User: The target is a YrhB domain-containing protein from Streptomyces, possibly just one domain of it: MIPESRARKIAEEFLAASRKAGEPELAIDWERGRVKSGVLVAPYNSVRFLQTRAPRDQLLDCWPILVDMSTGRARFGLLEERDFWR

The starting binder is an antibody Fv, numbered sequentially along each chain: VH: QVQLVQSGAEVKKPGASVKVSCRASGYTSTLFAISWVRQAPGQGLEWMGWITLAWEMGDYSQKLQGRVTMTTDTSTNTVYMELRTLQSDDTAVYYCARLPRRNRRLEDDEGSFVWGQGTTVTVSS VL: DVVMTQSPLSLPVTLGQPASISCRSSQSLLLRDGDSFLNWFQQGPGQSPRRLIYKASNRASGVPDRFSGSGSGTDFTLKISRVEAEDVGVYYCMQSLGKDFTFGGGTKVEIK

The two are predicted to dock like this:
């Protein structure tokens, strides 16, 4: 099992690599981040939404980043997995 | 041609709870948010809160914190609003309204702010 | 809380004449990009509300050209260039800037 601090770094690097030109600035919401069943669950959204919490700023397709702490592999969660990651 | 269809009228006693449903039809995406708004007889509109369908994440008005819970069912594109510990001043028509969508590409549909038909909730002894 | 104040509370109008409704917010609704997050809704008798204007001046789809919105920051106006019988009802402004939305108290438009 990798330590949580390393898993968090993996999640940050994964998010940064996923951002495309024209997208807003994105950040992980670490206040809602947690480890569950050996997986780091890292929800994210736009920097603006994390600052304002206003509905107009929320991006609705920002599935959380899941880091498998046994392998260090990161991916986005799927909608059908929401009972796990919400 | 998105429509929001709400559950039927309810009559409740003080202290009870009510759960109103709002189902989106004519739309297959789970990428939307629903706002709830109520209107007491002869009065104006009062915003209650909002929730995202897929995330089941939102916020409630400060006045109603602790008494309201919103939940979702993505398999039926339905949002629920439950108001607990009802009092007579909770008598109102309750509306759901779909907020415009936004995604990481900043695409939205600002013109599609759609309201449900309303659900009358009467709280009387 | 952003307080929204509408005037007048009641607006009797003559068919075919212009009408004007004011809305003032306790805080600026203007963002750095130039958009003001102010909406106008109309609620006809016995009906659900319908959005007329978003971002202060943009007409929603299907809204007739006789409706227009103007203003920025804290002071906003809804105008009806020529009132028709179907325009009766209560008009509400609403701020959508914050995490909580707030409505004005409403302006009842009726034909005199």
């Amino acid at each position: 099992m990798i330590p949580e601090s390393r898993a968090r770094k993996i999640a940050e690097e994964f998010l940064a690599a996923s951002r495309k030109a024209g997208e807003p600035e994105l950040a992980i919401d670490w206040e809602r981040g947690r480890v569950k069943s050996g997986v780091l669950v890292a929800p994210y959204n736009s920097v603006r939404f994390l600052q304002t919490r206003a509905p107009r700023d929320q991006l609705l397709d920002c599935w959380p980043i899941l880091v498998d702490m046994s392998t260090g592999r990161a991916r986005f969660g799927l909608l059908e997995e929401r009972d796990f990651w919400r | 041609q998105v429509q929001l269809v709400q559950s039927g009228a309810e009559v409740k006693k003080p202290g009870a709870s009510v759960k109103v449903s709002c189902r989106a039809s004519g739309y297959t995406s789970t990428l939307f948010a629903i706002s709830w708004v109520r209107q007491a007889p002869g009065q104006g509109l009062e915003w209650m809160g909002w929730i995202t369908l897929a995330w089941e994440m939102g916020d409630y008005s400060q006045k109603l914190q602790g008494r309201v819970t919103m939940t979702t069912d993505t398999s039926t594109n339905t949002v629920y609003m439950e108001l607990r510990t009802l009092q007579s001043d909770d008598t109102a028509v309750y509306y759901c309204a779909r907020l415009p969508r936004r995604n990481r590409r900043l695409e939205d549909d600002e013109g599609s702010f759609v309201w449900g038909q309303g659900t009358t909730v009467t709280v009387s002894s | 809380d952003v307080v929204m104040t509408q005037s007048p509370l009641s607006l009797p109008v003559t068919l075919g004449q212009p009408a004007s409704i004011s809305c003032r917010s306790s805080q600026s609704l203007l963002l750095r990009d130039g958009d003001s997050f102010l909406n106008w809704f109309q609620q006809g008798p016995g009906q659900s509300p319908r959005r007329l204007i978003y971002k202060a001046s943009n007409r929603a789809s299907g809204v007739p050209d006789r409706f227009s919105g103007s203003g920025s920051g804290t002071d906003f106006t809804l105008k009806i260039s020529r009132v028709e019988a179907e325009d009766v009802g209560v008009y509400y402004c609403m701020q959508s800037l914050g995490k909580d939305f707030t409505f004005g108290g409403g302006t009842k438009v009726e034909i005199k």

How does it sit?

Expert: All structures and binding effects here come from computation, not measurement. I mark binder residues VH or VL; the rest are the target's.

CDR-H3 lies along the target's L60–W63 loop, with VH R104 reaching toward E23 and Y44. VH L31 and VH W55 flank target W63, while VH W50 and VL F37 rest on the helical residues P55 and R56, respectively.

User: What does VL S96D, in CDR-L3, do?

Expert: Predicted affinity is about the same. The serine only grazes target R56, whereas aspartate forms a salt bridge with it. The charges match, but bring no clear gain here, so the parent sequence stays.

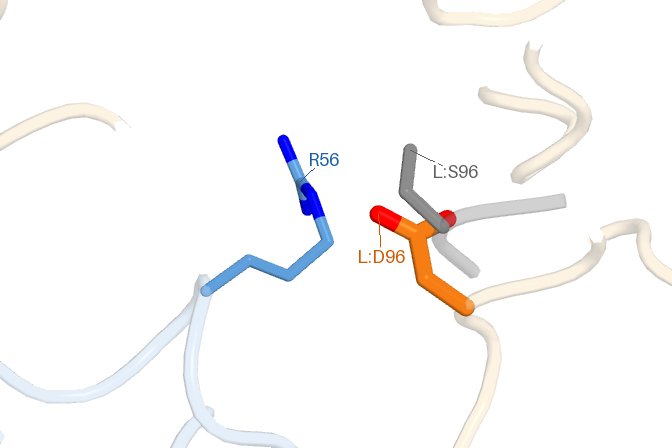
VL S96D beside target R56, with the old side chain gray, the new one orange and target residues blue. In every panel, a dashed line is a polar contact in that particular model; the text follows the consensus of the predictions, so the two can differ.

User: And VH R102K/R104K, in CDR-H3?

Expert: This variant ties with the parent sequence in silico and is not kept. VH K102 retains the hydrogen bonds to the backbone of target R56 and L60. VH K104 still bonds to Y44 and the D61 backbone, but loses arginine's bonds to S18 and salt bridge with E23, which may therefore be dispensable.

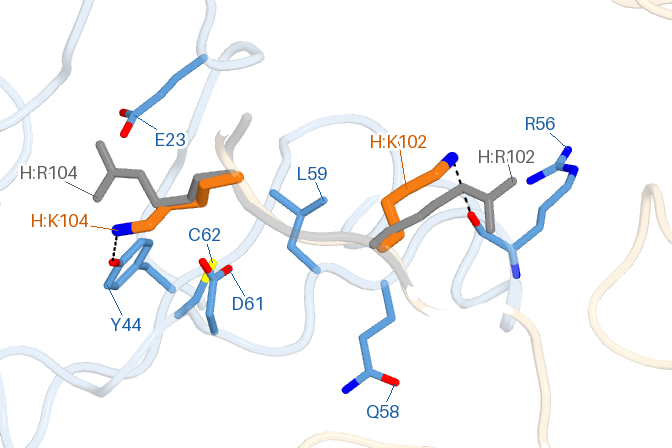
VH R102K/R104K with target E23, Y44, R56 and D61.

User: What about VH R102Q/R104G?

Expert: Predicted affinity falls, so both edits are dropped. VH Q102 makes no lasting contact, and glycine has no side chain to reach target E23 or Y44. The pose shifts, with VH N103 and VH R105 taking over bonds to L60 and S18, apparently without making up the loss.

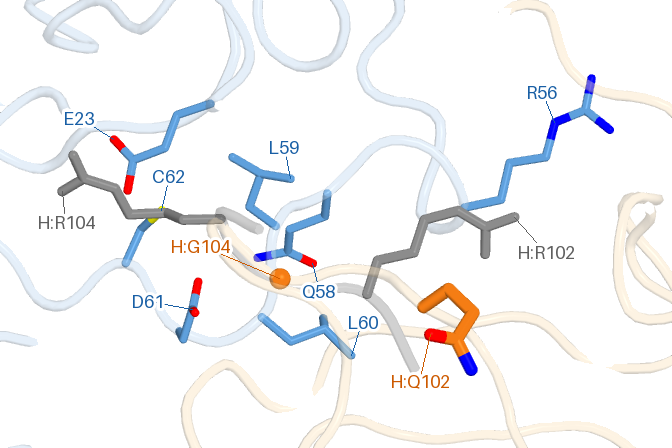
VH R102Q/R104G with target E23, R56, L60 and D61.

User: How does VH L31T/W55R, in CDR-H1 and CDR-H2, fare?

Expert: It is expected to be a weaker binder and is set aside. The original leucine and tryptophan both pack on target W63, and smaller or charged replacements plausibly suit that aromatic surface poorly. The variant's placement is too uncertain to describe new contacts.

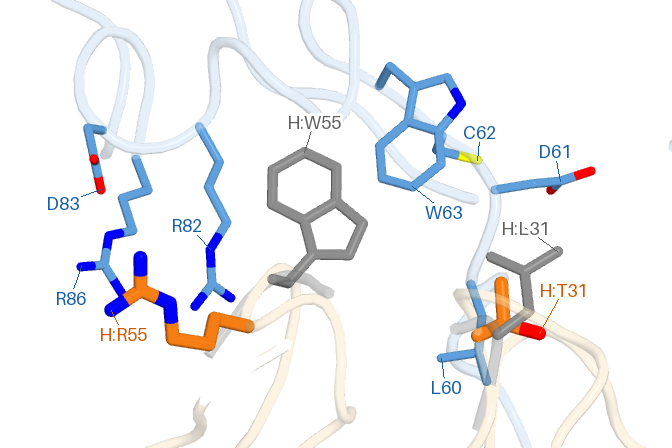
VH L31T/W55R laid onto the parent sequence's pose, near target D61, W63 and R82.

User: And VH R102Q alone?

Expert: Predicted affinity holds level, and the parent sequence stays. Glutamine loses the bond to target R56 but keeps the backbone pairing with L60, while VH R101 picks up P55. This suggests that the earlier R102Q/R104G loss came from the glycine or the combination.

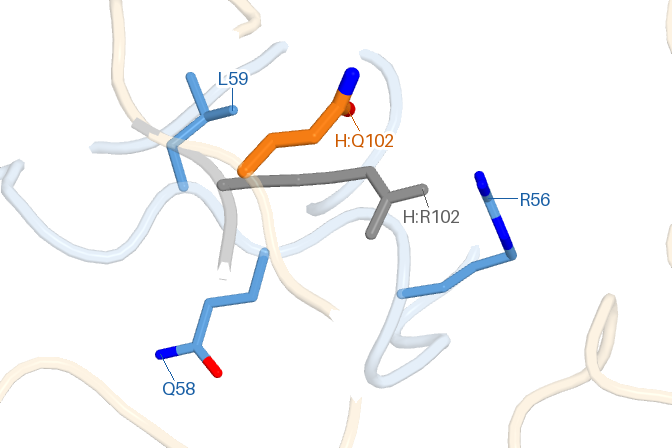
VH R102Q with target R56, Q58 and L59.

User: What happens with VL F37L, in CDR-L1?

Expert: It underperforms in silico and is discarded. Phenylalanine packs against target R56, but leucine makes no consistent contact, and VH L31 also loses W63. A flat ring probably supports the arginine better than leucine can alone.

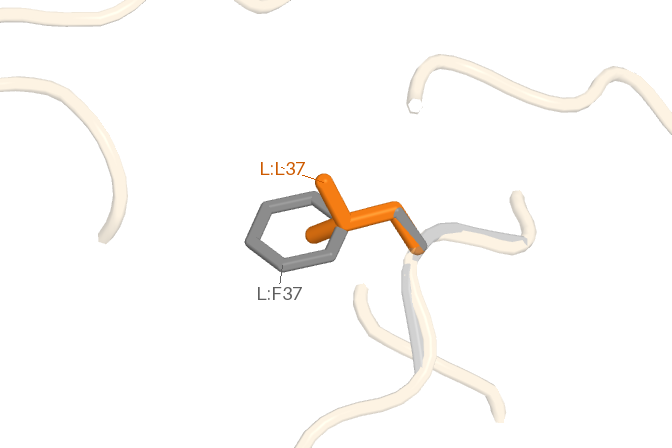
VL F37L, with the old binder laid onto the new pose and no target residue near enough to draw.

User: And VL F37L/S96F together?

Expert: The pair is level with the parent sequence by the score, so it is not adopted. Both VL L37 and VL F96 now pack on target R56. Since F37L alone does worse, the new ring seems to compensate from a different loop.

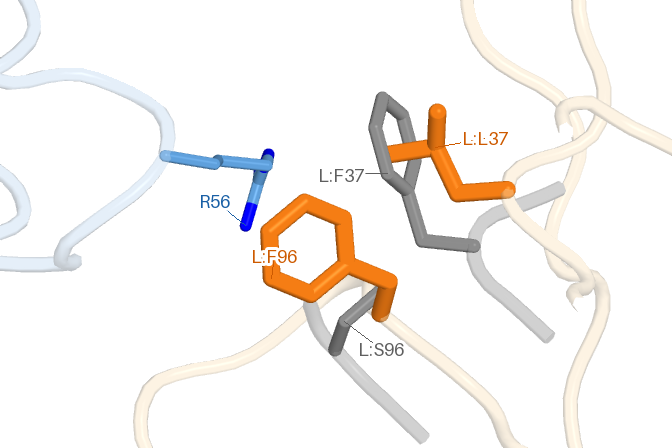
VL F37L/S96F around target R56.

User: What about VH R104Y with VL L31W, in CDR-L1?

Expert: Predicted affinity is lower, and neither edit is kept. Tyrosine lies on target L60 and D61, abandoning E23 and Y44. The VL leucine only brushes R48 and R56, and tryptophan finds no stable partner. The pose moves and VH R102 loses its L60 pairing. I suspect the tyrosine, though it is not isolated.

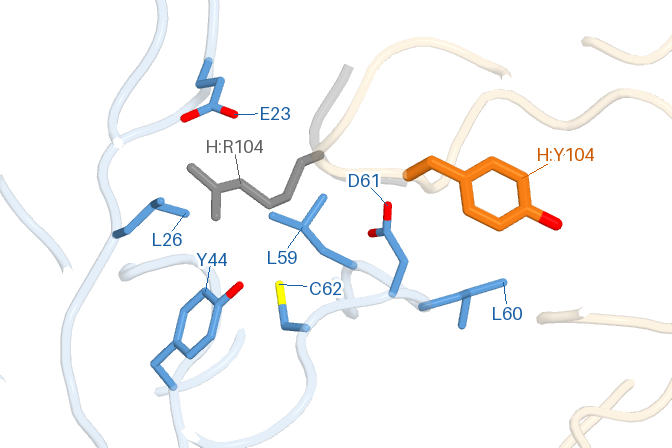
VH R104Y with target E23, Y44, L60 and D61.

User: How about VH W55M/E56Y, in CDR-H2?

Expert: Predicted affinity is essentially unchanged, leaving the parent sequence in place. Methionine keeps target W85 but loses W63. Tyrosine packs on and hydrogen-bonds to R86, where glutamate had no regular partner. The gain and loss may cancel.

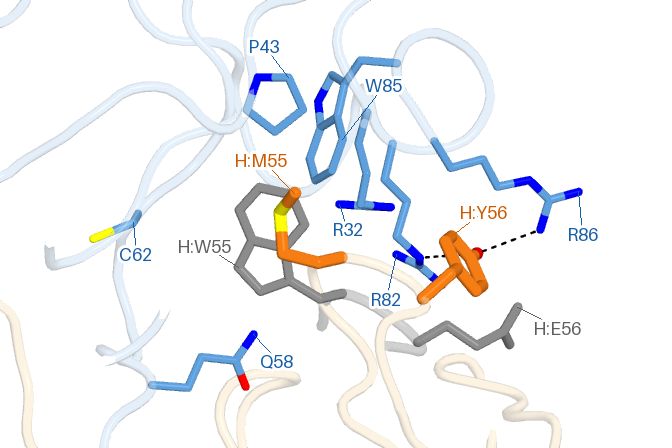
VH W55M/E56Y with target R82, W85 and R86.

User: And VH L106N/E107P, in CDR-H3?

Expert: This variant is expected to be a much stronger binder and becomes the parent sequence. Packing on target P24 passes from VH L106 to VH P107; neither the old glutamate nor the new asparagine holds a contact. That swap hardly explains so large a gain. Proline may stiffen the loop, or losing an acid near target E23 may help, but neither edit is tested alone.

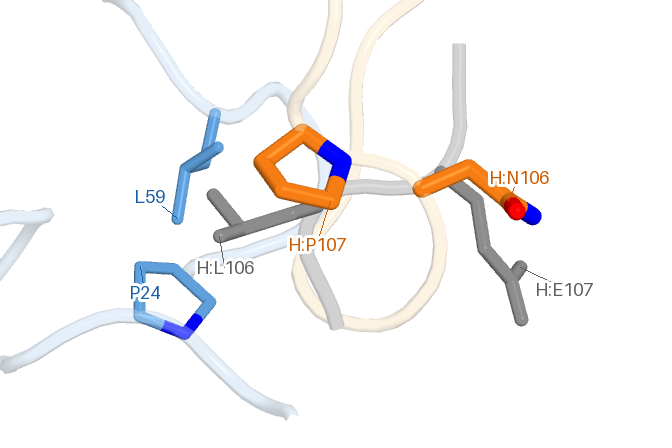
VH L106N/E107P near target P24 and L59, with the old binder laid onto the new pose.

User: What does VH R104K with VL S96D do on this background?

Expert: Predicted affinity rises, and both edits join the parent sequence. Lysine gives up the S18 bonds and E23 salt bridge, yet packs on target E23, L26, D61 and C62 and still bonds to Y44. Aspartate turns a glancing contact with R56 into a salt bridge. Both edits appeared in neutral variants earlier, so the benefit may depend on their pairing or on the altered CDR-H3.

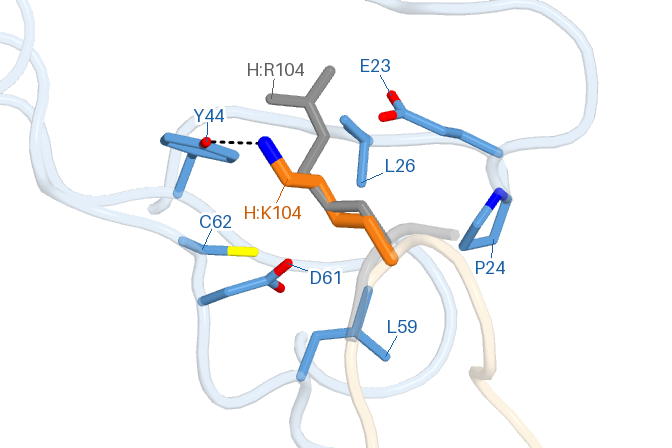
VH R104K with target E23, L26, Y44, D61 and C62.

User: And VL K99Q/F101W, in CDR-L3?

Expert: It is inferior by the score and is not carried forward. Glutamine packs on target R53, which lysine only skimmed. However, VL F101 rests on P55 in the parent sequence, and tryptophan loses that contact. The larger ring may not fit, although the edits are not separated.

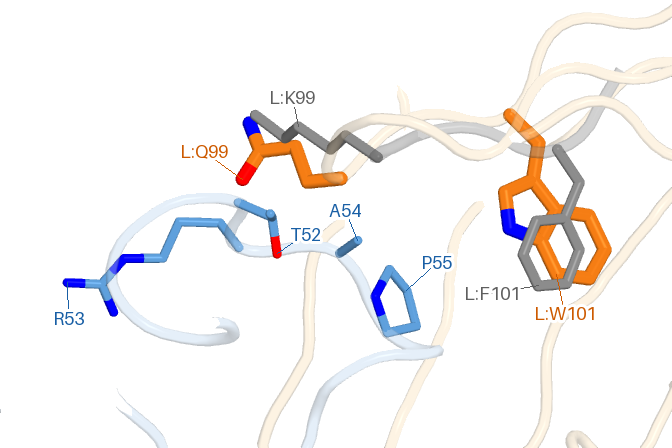
VL K99Q/F101W with target T52, R53, A54 and P55.

User: What about VH N103T, in CDR-H3?

Expert: It outperforms the parent sequence in silico and replaces it. Both side chains pack on target D61, so the local contact does not explain the gain. Branched threonine may steady the loop; farther off, VH W55 gains target R32 and VH M57 gains Q58.

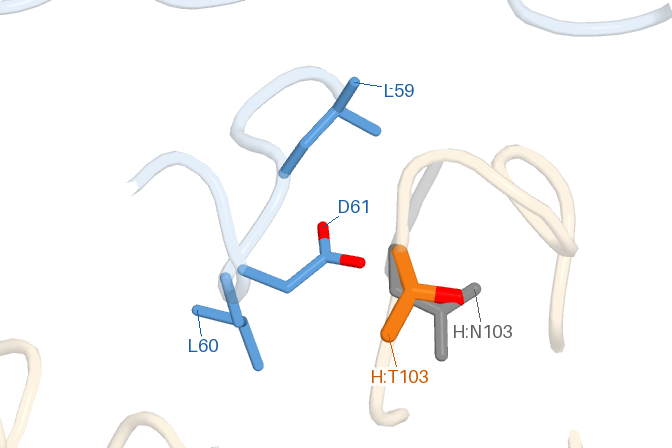
VH N103T with target L59, L60 and D61.

User: How does VH R102H/E110Y, in the same loop, fare?

Expert: Predicted affinity falls sharply, so the parent sequence stays. Histidine keeps the bonds to target R56 and L60, but tyrosine loses the salt bridge from VH E110 to R56. VH W55 and VH M57 also shed contacts. Since VH position 102 tolerated lysine and glutamine earlier, the lost acid is the likelier cause, though unproven.

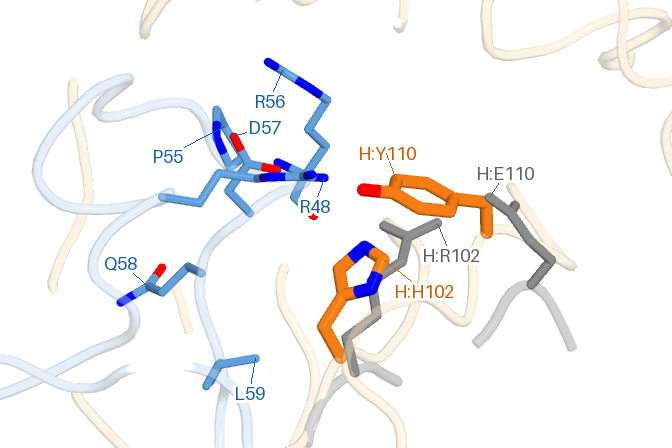
VH R102H/E110Y with target P55, R56 and D57.

User: And VH A54L/E56Q, in CDR-H2?

Expert: Predicted affinity barely moves, and the variant is not kept. Leucine extends alanine's packing on target W63 to L79, R82 and W85. Glutamine forfeits the salt bridges that VH E56 now makes with R82 and R86. Added packing perhaps offsets the lost charge pairing.

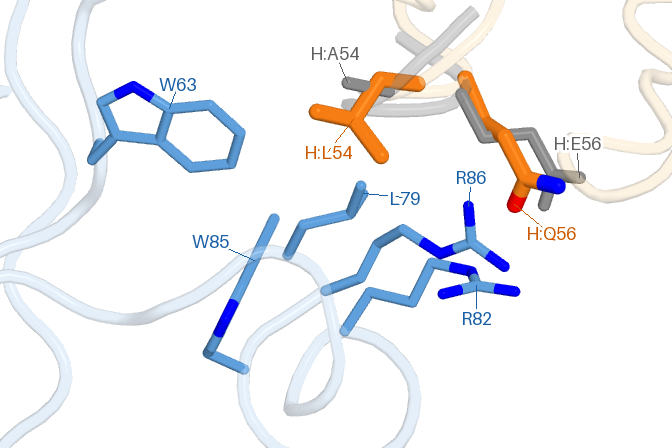
VH A54L/E56Q with target W63, L79, R82, W85 and R86.

User: What does VH L53P, also in CDR-H2, do?

Expert: It matches the parent sequence in silico and is not adopted. Proline loses the backbone hydrogen bond to target R82, while VH T52 gains a bond to Q58 and nearby packing rearranges. The R82 bond seems replaceable.

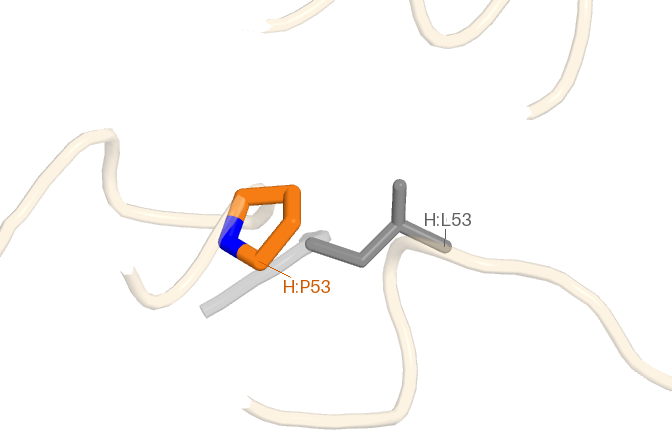
VH L53P, with no target residue near enough to draw.

User: Which design is best overall?

Expert: The one carrying VH N103T/R104K/L106N/E107P and VL S96D. Its predicted affinity is far higher than the starting design's, and its interface is modelled with confidence.

Its sequence is: VH: QVQLVQSGAEVKKPGASVKVSCRASGYTSTLFAISWVRQAPGQGLEWMGWITLAWEMGDYSQKLQGRVTMTTDTSTNTVYMELRTLQSDDTAVYYCARLPRRTKRNPDDEGSFVWGQGTTVTVSS VL: DVVMTQSPLSLPVTLGQPASISCRSSQSLLLRDGDSFLNWFQQGPGQSPRRLIYKASNRASGVPDRFSGSGSGTDFTLKISRVEAEDVGVYYCMQDLGKDFTFGGGTKVEIK

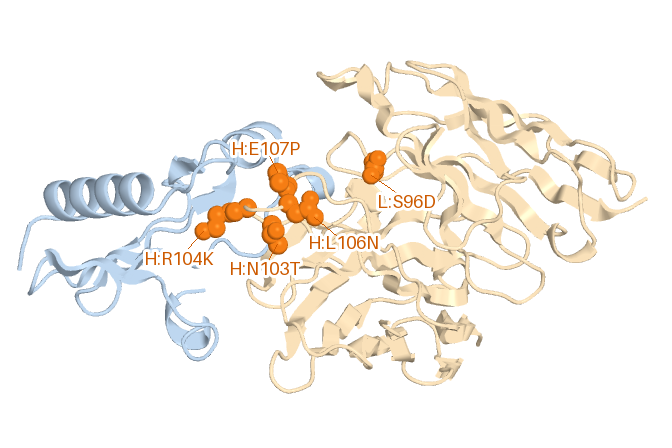
The final complex, with the target pale blue, the binder pale orange and side chains that differ from the start as orange spheres.

User: What does this target want from a binder?

Expert: The predictions favor a CDR-H3 that pairs with the backbone of target L60 and D61. VH position 102 tolerates some variety, threonine suits VH 103, and VH 104 appears to need a long, positive side chain reaching E23 and Y44. The largest gain comes with VH N106 and P107 together, the proline resting on target P24.

Around target R56, they favor acids at VH 110 and VL 96, with an aromatic ring such as VL F37. Hydrophobic side chains cover the rest: VH W50 and VL F101 on target P55, and VH L31 and W55 on W63. VH E56 complements target R82 and R86, but appears exchangeable when nearby packing increases.

Avoid leaving R56 without a ring, or making VH 31 and 55 both polar. Glycine or tyrosine at VH 104, tyrosine at VH 110 and tryptophan at VL 101 also look risky, though each appears only alongside another edit. An added contact does not by itself guarantee higher predicted affinity.